# Changing a minibinder against an archaeal protein, round by round

The target was the UDP-3-O-[3-hydroxymyristoyl] glucosamine N-acyltransferase non-repeat region domain-containing protein from a Thermoproteota archaeon.

Target sequence, possibly a single domain: MTFTNDMYPRAVSDSWEICKTLVKKGASIGANATIICNTTLGEYCMIGSGAVVTRDVPAHGLVVGNPARLVGYVCKCGQPLKDEISRDDKSIKMQCSKCNNETVISIKK

Starting minibinder: EYEIEARVNKARGEAAARVTWKDDDGESEPVKRANASEVRDKDDANARYTVPATFTFDEDGIKRTYSFWLDLNGALKFSAQ

Backbone model:
């Protein structure tokens, strides 16, 4: 005579998997963008419409695509940054052509 | 600045999201929750839900309203308009 103990199904995993996404000040998220959990959207970054963000977005970064790629930087006013003022091995200082604000872009490493 | 906390229970096919934000002075909006409701799309391999939650964000005098949902993989989707 043998017995078995498999009559009761293994407990269904009734637990909530939790993840957090931090959206910092000024971040702009395009329509139908997908944000993967456990990411940080940096200050004043811009997420392109339909982008799939799979990793942190640097401050002022403009990301587009699936997976999202950094394609440029934006001013806090939303204008794409094109005018480089100066550069060193850690950063680029850019000036907005619309509002003349200066933005320092970190290029670490 | 705001934080989106997403929860997924794969065994139940449920998801929930809450949005918490605060300014430097510590204000926050109420937490919003929704059970998943299935939205079928043949091009989407996962069931998804619509969180009946919007939040309005004034930025530079412009109001933006975000609607969002989660799929069962925990990916957040936003609709901004």
């Amino acid at each position: 005579m043998t017995f078995t103990n498999d009559m009761y199904p293994r407990a269904v995993s009734d637990s909530w998997e939790i993840c957090k996404t931090l959206v910092k000040k000024g971040a702009s998220i395009g329509a139908n963008a997908t944000i993967i959990c456990n990411t940080t959207l940096g200050e004043y970054c811009m997420i392109g419409s339909g982008a799939v963000v799979t990793r942190d977005v640097p401050a002022h970064g403009l990301v587009v695509g699936n997976p999202a790629r950094l394609v440029g930087y934006v001013c806090k006013c939303g204008q794409p940054l094109k005018d480089e003022i100066s550069r060193d091995d850690k950063s680029i200082k850019m000036q907005c052509s619309k509002c003349n604000n200066e933005t320092v872009i970190s290029i670490k490493k | 600045e705001y934080e989106i906390e997403a929860r997924v229970n794969k065994a139940r096919g449920e998801a929930a999201a809450r949005v918490t934000w605060k300014d430097d002075d510590g204000e926050s909006e109420p937490v919003k929750r929704a059970n998943a409701s299935e939205v079928r799309d043949k091009d989407d391999a996962n069931a998804r839900y619509t969180v009946p939650a919007t939040f309005t964000f004034d930025e530079d005098g412009i109001k933006r309203t975000y609607s969002f949902w989660l799929d069962l993989n925990g990916a957040l989707k936003f609709s901004a308009q």

All the structures and binding outcomes described here came from computation, and none was measured.

## Round 1: E1D and A80S

Binder E1, at the start of the first strand, lay against target L22 and K24, while A80 grazed target I29, G30 and A31. With E1D and A80S, predicted affinity was essentially unchanged, and the starting design remained the current lead. The shorter aspartate kept target K24 and exchanged L22 for a hydrogen bond to the K25 backbone, perhaps an even trade. The serine stayed peripheral.

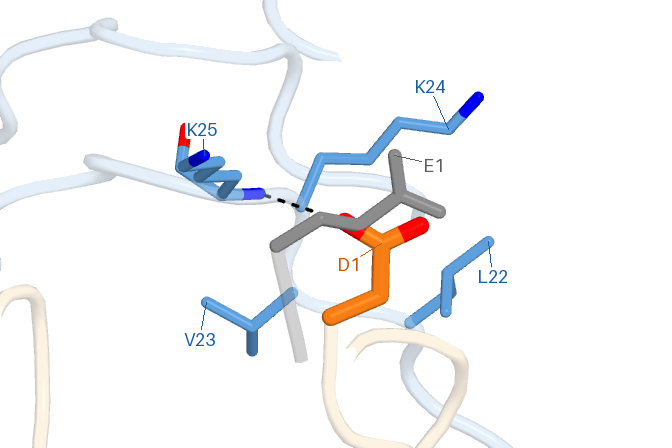
E1D beside target L22, V23, K24 and K25, with the old side chain in gray, the new one in orange and target residues in blue. The close-ups each come from a single predicted structure, whose polar contacts are dashed; the text goes by what most predictions agree on, which may be fewer bonds.

## Round 2: E5P and R12G

Binder E5 rested on target I18 and K20, and the binder's loop residue R12 formed a salt bridge with target D14. The variant with E5P and R12G ranked lower and could not be placed reliably on the target. Proline tends to disrupt a strand and glycine cannot form the salt bridge, so either change could have been responsible.

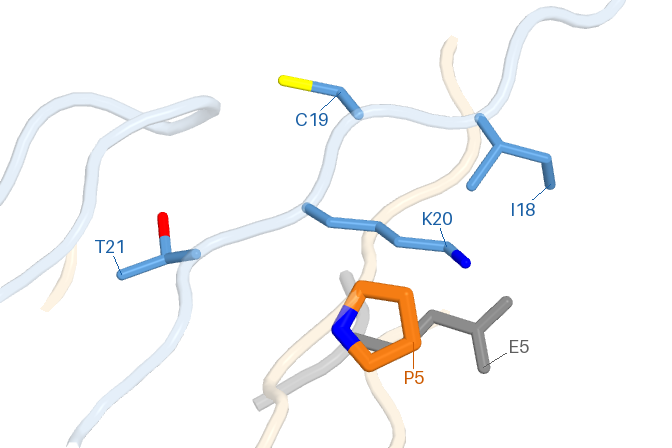
E5P with target I18, C19, K20 and T21.

## Round 3: I4N and A15L

I4N altered a first-strand residue whose backbone paired with target T21, and A15L a second-strand residue in slight contact with target W16. Predicted affinity decreased, and no dependable binding mode emerged. Asparagine is more polar than isoleucine and less suited to a strand, which may have loosened the pairing, although the bulkier leucine could also have contributed.

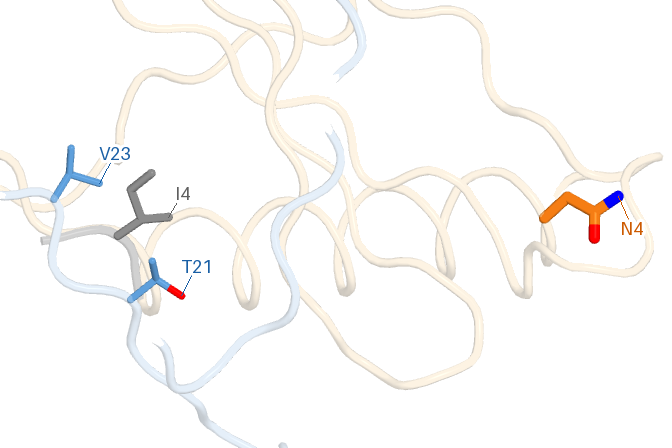
I4N near target T21 and V23, with the variant superimposed on the earlier design's pose.

## Round 4: R12E, E59R and A80P

R12E reversed the charge facing target D14. It came with E59R and A80P, at positions that only brushed target G26 and A27, and I29 to A31, respectively. The variant ranked about level with the current lead and was not kept.

The binder shifted, and neither E12 nor R59 held a steady contact. Binder P80 met target I29, W69 met target T34, L76 met target C19, and N9 hydrogen-bonded to target S15. These gains may have offset the loss of the salt bridge, of backbone bonds to target I35 and N32, and of binder F78's contact with target I29.

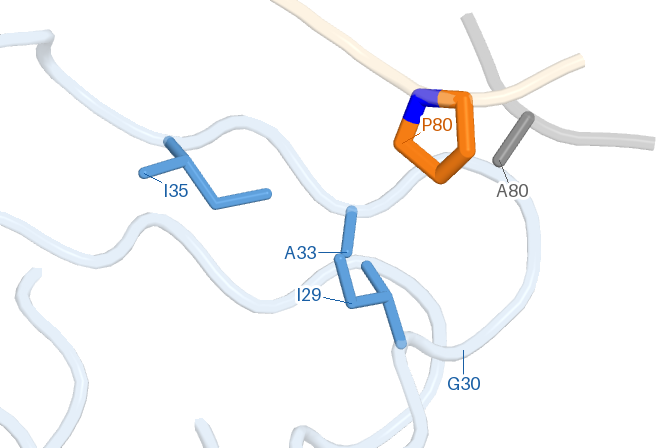
A80P among target I29, G30, A33 and I35, with the old binder superimposed on the new pose.

## Round 5: A6T and K10L

Binder A6 paired through its backbone with target C19, and K10 had only marginal contact with target E17. A6T and K10L were computed to be roughly neutral and were not carried forward. Threonine, which is comfortable in strands, preserved the pairing. The leucine found no stable partner, but there had probably been little to lose there.

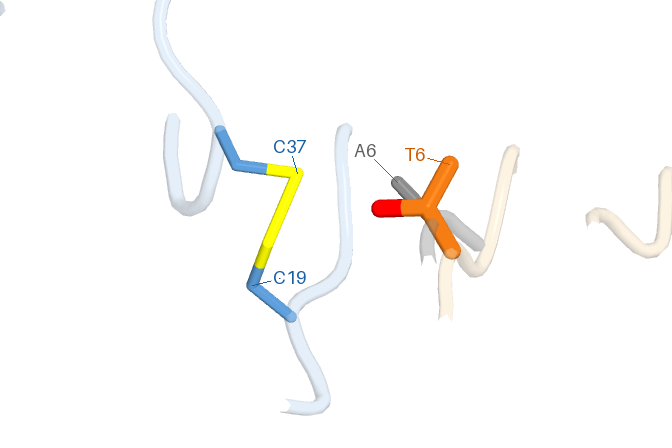
A6T next to target C19 and C37.

## Round 6: V8P

The single change V8P fell on a residue that shared backbone hydrogen bonding with target E17. The result was expected to be a weaker binder, and its position on the target was uncertain. Proline has no amide hydrogen and restricts the backbone, so it probably disturbed this end of the paired strand.

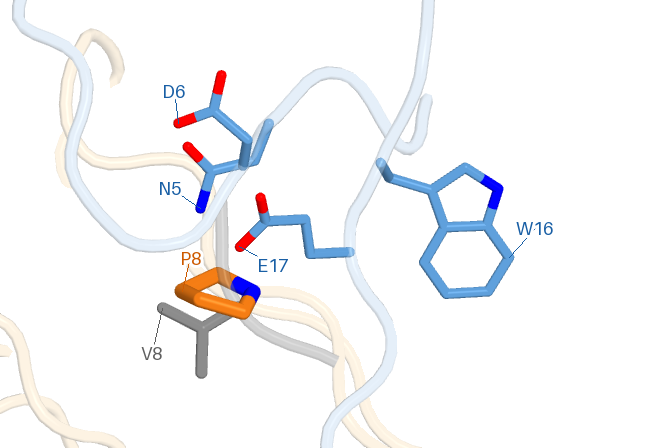
V8P with target N5, D6, W16 and E17.

## Round 7: E5Q, A15E and E59L

E5Q removed a charge beside target I18 and K20, A15E added one at the fringe of target W16, and E59L removed one near target G26 and A27. The combination was computed to be unfavorable. With no trustworthy complex to inspect, lost attraction to target K20 was only one possible explanation.

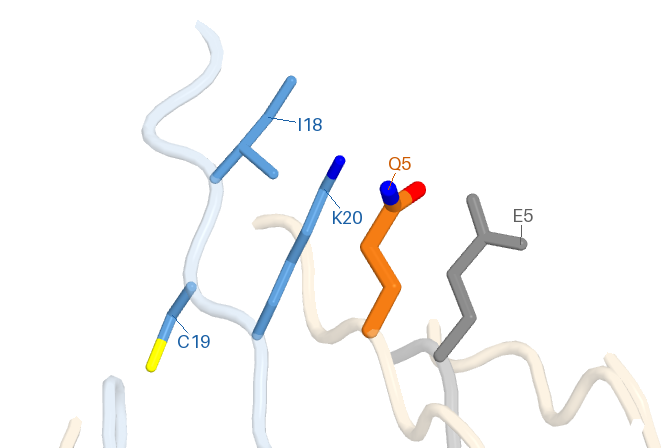
E5Q alongside target I18, C19 and K20.

## Round 8: A75N

A75N lengthened a side chain in the binder's sixth strand, where alanine had scarcely reached target T34, I35 and I36. Predicted affinity increased, and the variant became the current lead. The asparagine lay against target I36 and hydrogen-bonded to the backbone of C37. Its extra reach and polar amide apparently outweighed the loss of contact between binder K77 and target T34.

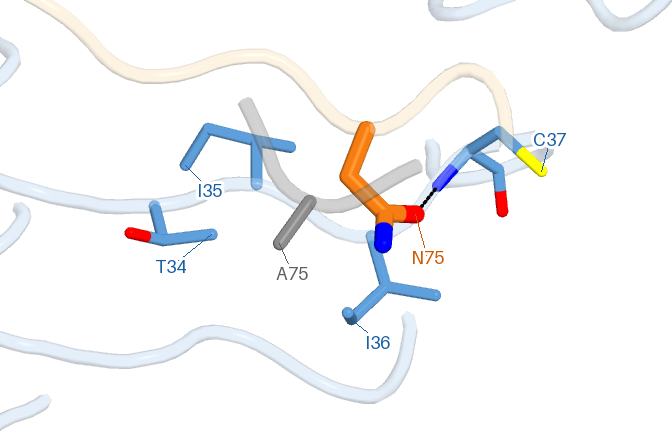
A75N with target T34, I35, I36 and C37.

## Round 9: Y66H

In the current lead, Y66 on the binder's fifth strand only skimmed target A27. Y66H made no appreciable difference to the ranking and was left behind. The histidine had no persistent target contact, and binder N9 lost touch with target S15, suggesting that neither contact mattered much in this design.

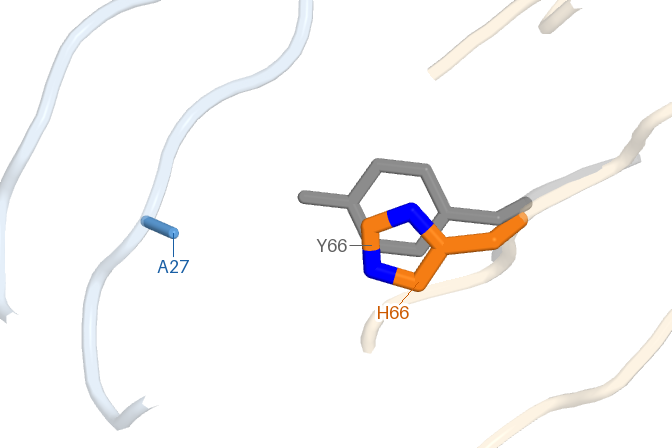
Y66H near target A27.

## Round 10: E3A, A6E and K10I

Binder E3 leaned on target K20, A6 paired with target C19, and K10 had no regular partner. With E3A, A6E and K10I, predicted affinity decreased sharply, and the binder could not be positioned with confidence. Position 6 had accepted threonine, but a longer, charged glutamate may have fitted poorly near the target's cysteines. Removing the acid beside target K20 was another plausible cost, and the three changes could not be separated.

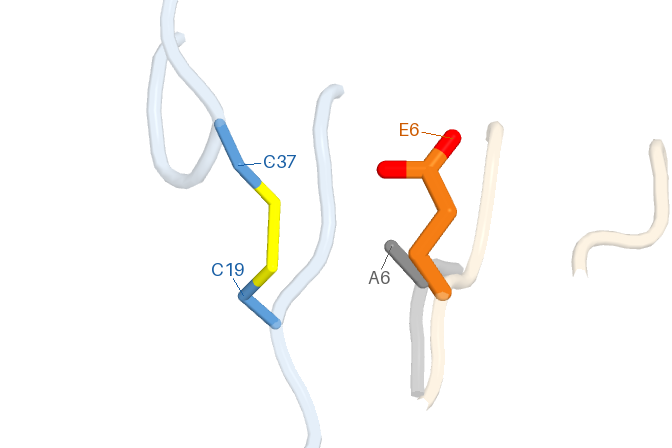
A6E next to target C19 and C37.

## Round 11: Y2F and E38D

Binder Y2 both paired with target V23 and nestled against it, whereas E38 sat in a binder loop with no lasting target contact. Y2F with E38D ranked about the same, so the current lead stood. Phenylalanine retained both interactions and the aspartate made none, suggesting that the tyrosine hydroxyl was dispensable.

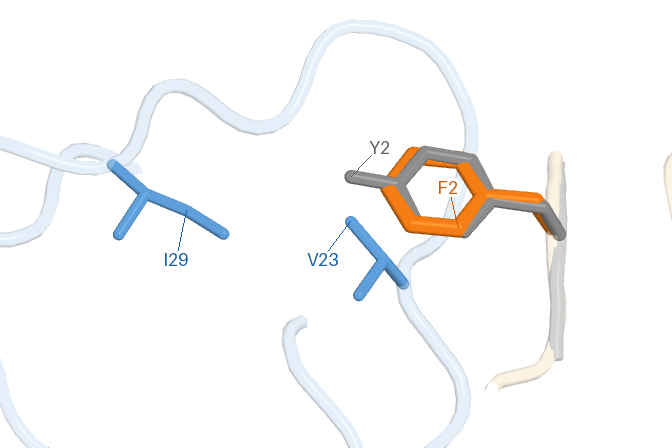
Y2F with target V23 and I29.

## Round 12: E1D and E3K

E1D shortened the acid lying on target L22 and K24, and E3K reversed the charge against target K20. This pair ranked lower. Binder D1 again touched target K24 and bonded to the K25 backbone, and binder A11 gained contact with target V12. The new lysine stayed against target K20, bringing two positive charges together. Since E1D had been tolerated in round 1, that repulsion was the likelier cause.

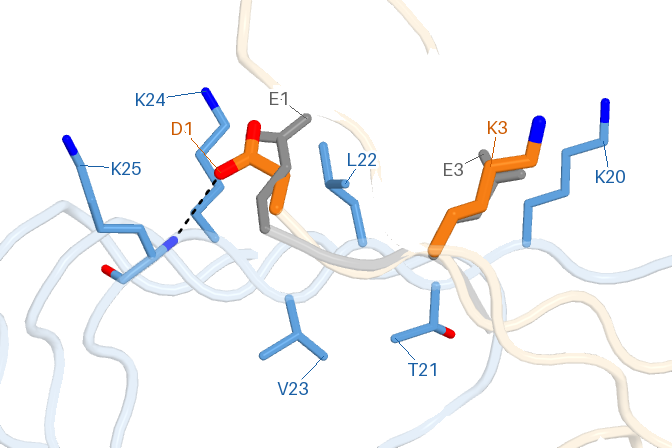
E1D and E3K along target residues K20 to K25.

## Round 13: Y2F, V8I and K77T

Y2F and V8I changed residues paired with target V23 and E17, while K77T replaced a lysine in only glancing contact with target N32, A33 and T34. Together they were computed to be favorable, and all three entered the current lead.

Both backbone pairings survived. The threonine rested on target N32 and hydrogen-bonded to T34, and binder R7 picked up target I18. Y2F had looked neutral before, which pointed toward the other two changes. A short, strand-favoring threonine seemed well matched to its polar neighbors, but its effect was not isolated from that of V8I.

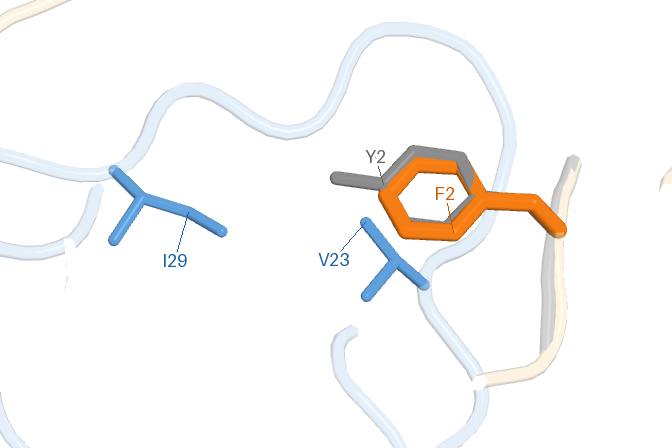
Y2F beside target V23 and I29.

## Round 14: R64K, Y66F and F78I

Binder R64 now touched target G26, and Y66 contacted target I29 while hydrogen-bonding to the A27 backbone. Binder F78 sat on target I29 and I35, its backbone paired with target N32 and A33. The variant carrying R64K, Y66F and F78I was expected to be a much weaker binder and yielded no convincing complex. Isoleucine may have covered the hydrophobic patch less well than the ring did, but the tyrosine hydroxyl and the arginine were lost at the same time.

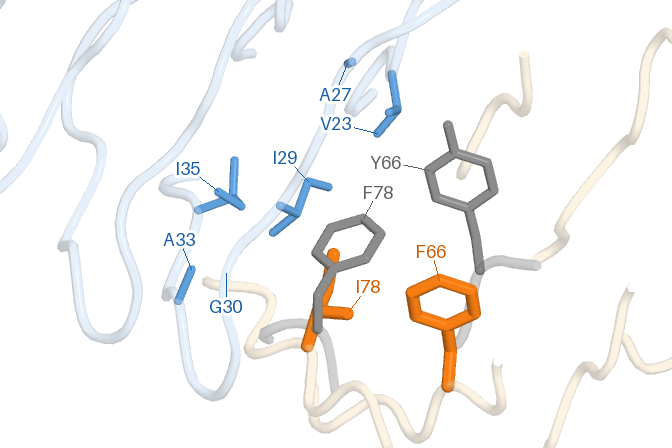
F78I and Y66F with target V23, A27, I29, G30, A33 and I35.

## Round 15: E3F and N75I

E3F and N75I put hydrophobic side chains in place of the acid beside target K20 and the amide that engaged target I36 and C37. Predicted affinity decreased. The phenylalanine contacted target L22 instead of K20, and the isoleucine kept target I36 but lost the hydrogen bond. Binder G74 gained a backbone bond to target C37, while R7 left target I18 and T77 lost its bond to target T34. The new interactions apparently did not repay the polar ones given up.

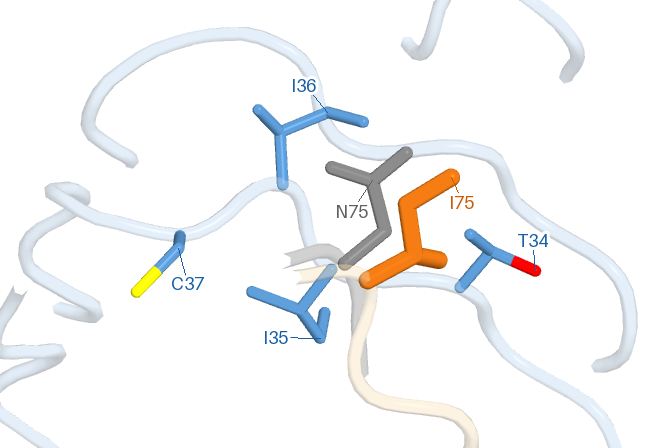
N75I with target T34, I35, I36 and C37.

## Round 16: E3Q, N9Y and F78Y

Binder E3 adjoined target K20, N9 hydrogen-bonded to target D14 and touched W16, and F78 covered target I29 and I35. Introducing E3Q, N9Y and F78Y was computed to be unfavorable.

The glutamine stayed by target K20, though without a complementary charge. Binder Y9 lay on target S15 and W16, and target D14 lost both its hydrogen bond and its salt bridge to binder R12. Binder Y78 kept its backbone pairing but traded target I35 for G30, perhaps to accommodate the hydroxyl, and binder R7 left target I18. Any of these losses could have outweighed the new contacts of binder F68 and A80 with target I29 and A31.

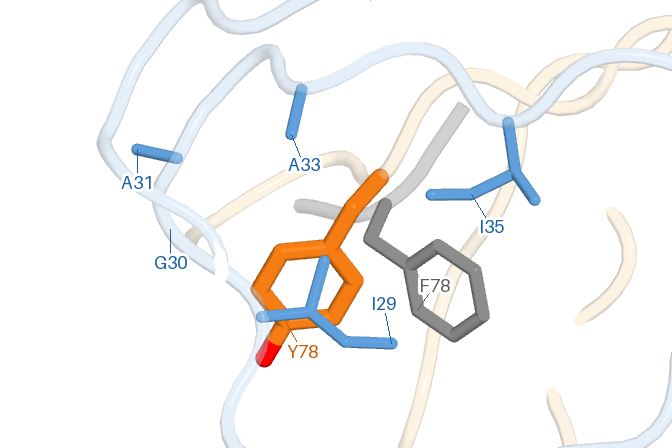
F78Y among target I29, G30, A31, A33 and I35.

## Round 17: E1G and T50V

E1G removed the side chain lying on target L22 and K24, and T50V altered a loop residue with no steady interface role. The variant ranked higher and took over as the current lead. The glycine merely grazed target V23, K24 and K25, and the valine gained no partner, so the contacts did not explain the improvement.

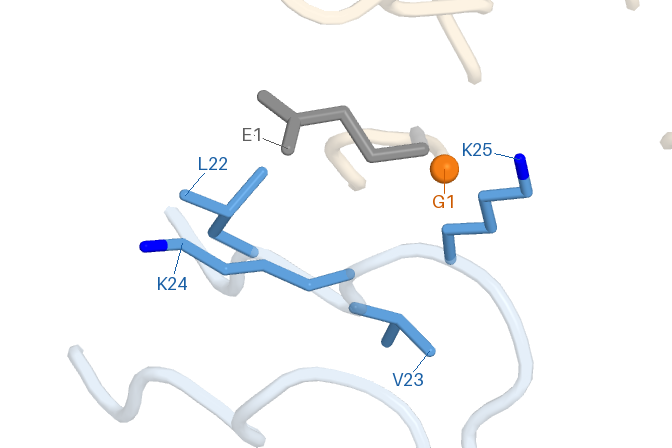
E1G beside target L22, V23, K24 and K25.

## Round 18: W21A and W69T

W21A and W69T replaced tryptophans in the binder's second and fifth strands, neither of which consistently touched the target. Predicted affinity increased, and both changes were carried forward. Neither new residue engaged the target, and binder R64 and Y66 lost their holds on target G26, A27 and I29. The contacts did not account for the gain, which may have arisen indirectly through the binder's own fold.

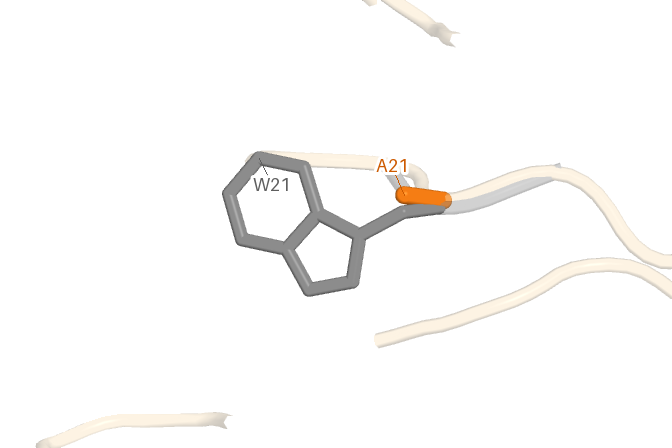
W21A, with no target residue close enough to be drawn.

## Round 19: G13E, F57Y and Y66R

Binder G13 and F57, both in strands, had no sustained target contact, and Y66 now just reached target A27. With G13E, F57Y and Y66R, the design ranked far lower and had no well-defined placement. So little direct contact was at stake that a disturbance of the binder's fold seemed plausible, though no single change could be blamed.

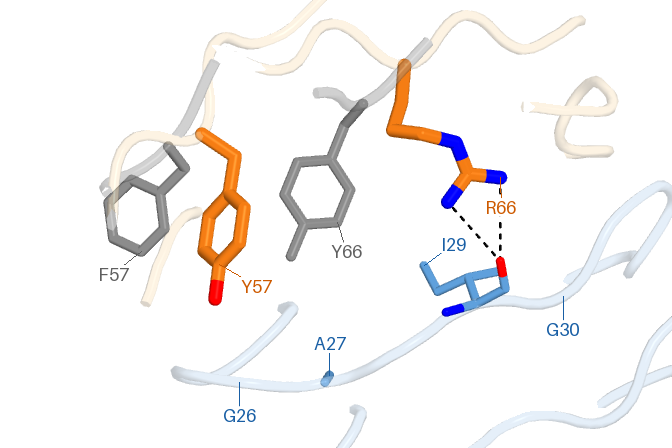
Y66R and F57Y with target G26, A27, I29 and G30.

## The final design

The best design was the one from round 18, carrying E1G, Y2F, V8I, W21A, T50V, W69T, A75N and K77T. It ranked far higher than the start, and its interface was predicted with confidence.

Final sequence: GFEIEARINKARGEAAARVTAKDDDGESEPVKRANASEVRDKDDANARYVVPATFTFDEDGIKRTYSFTLDLNGNLTFSAQ

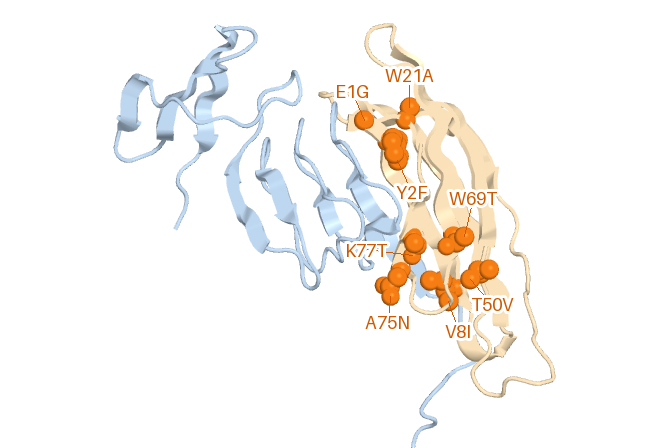
The whole final complex, with the target in pale blue, the binder in pale orange and side chains that differ from the start as orange spheres.

## What this target wants from a binder

The predictions favored a binder that paired two strands with the target's backbone. Binder F2, I4, A6 and I8 paired with target V23, T21, C19 and E17, while binder L76 paired with target I35 and F78 with target N32 and A33. The first strand accepted tyrosine or phenylalanine at position 2, alanine or threonine at 6, and valine or isoleucine at 8, with isoleucine retained at 4.

Among side chains, the clearest preference was for asparagine over alanine at binder position 75, where it reached the backbone of target C37. The other preferences rested on combined changes. They pointed to glutamates at 3 and 5 beside target K20, threonine at 77 beside target T34, and phenylalanine at 78 over target I29 and I35. Binder N9 and R12 supplied polar partners for target D14, although one shifted variant did about as well without the salt bridge. Binder position 1 needed no side chain, and the tryptophans at 21 and 69 were dispensable.

The predictions argued against proline in the first strand and a positive charge facing target K20. Less directly, they discouraged any loss of the acid at binder position 3, asparagine at 4, glutamate at 6, and isoleucine or tyrosine at 78. They also called for care with charged or polar replacements in the supporting strands, even at positions that hardly met the target.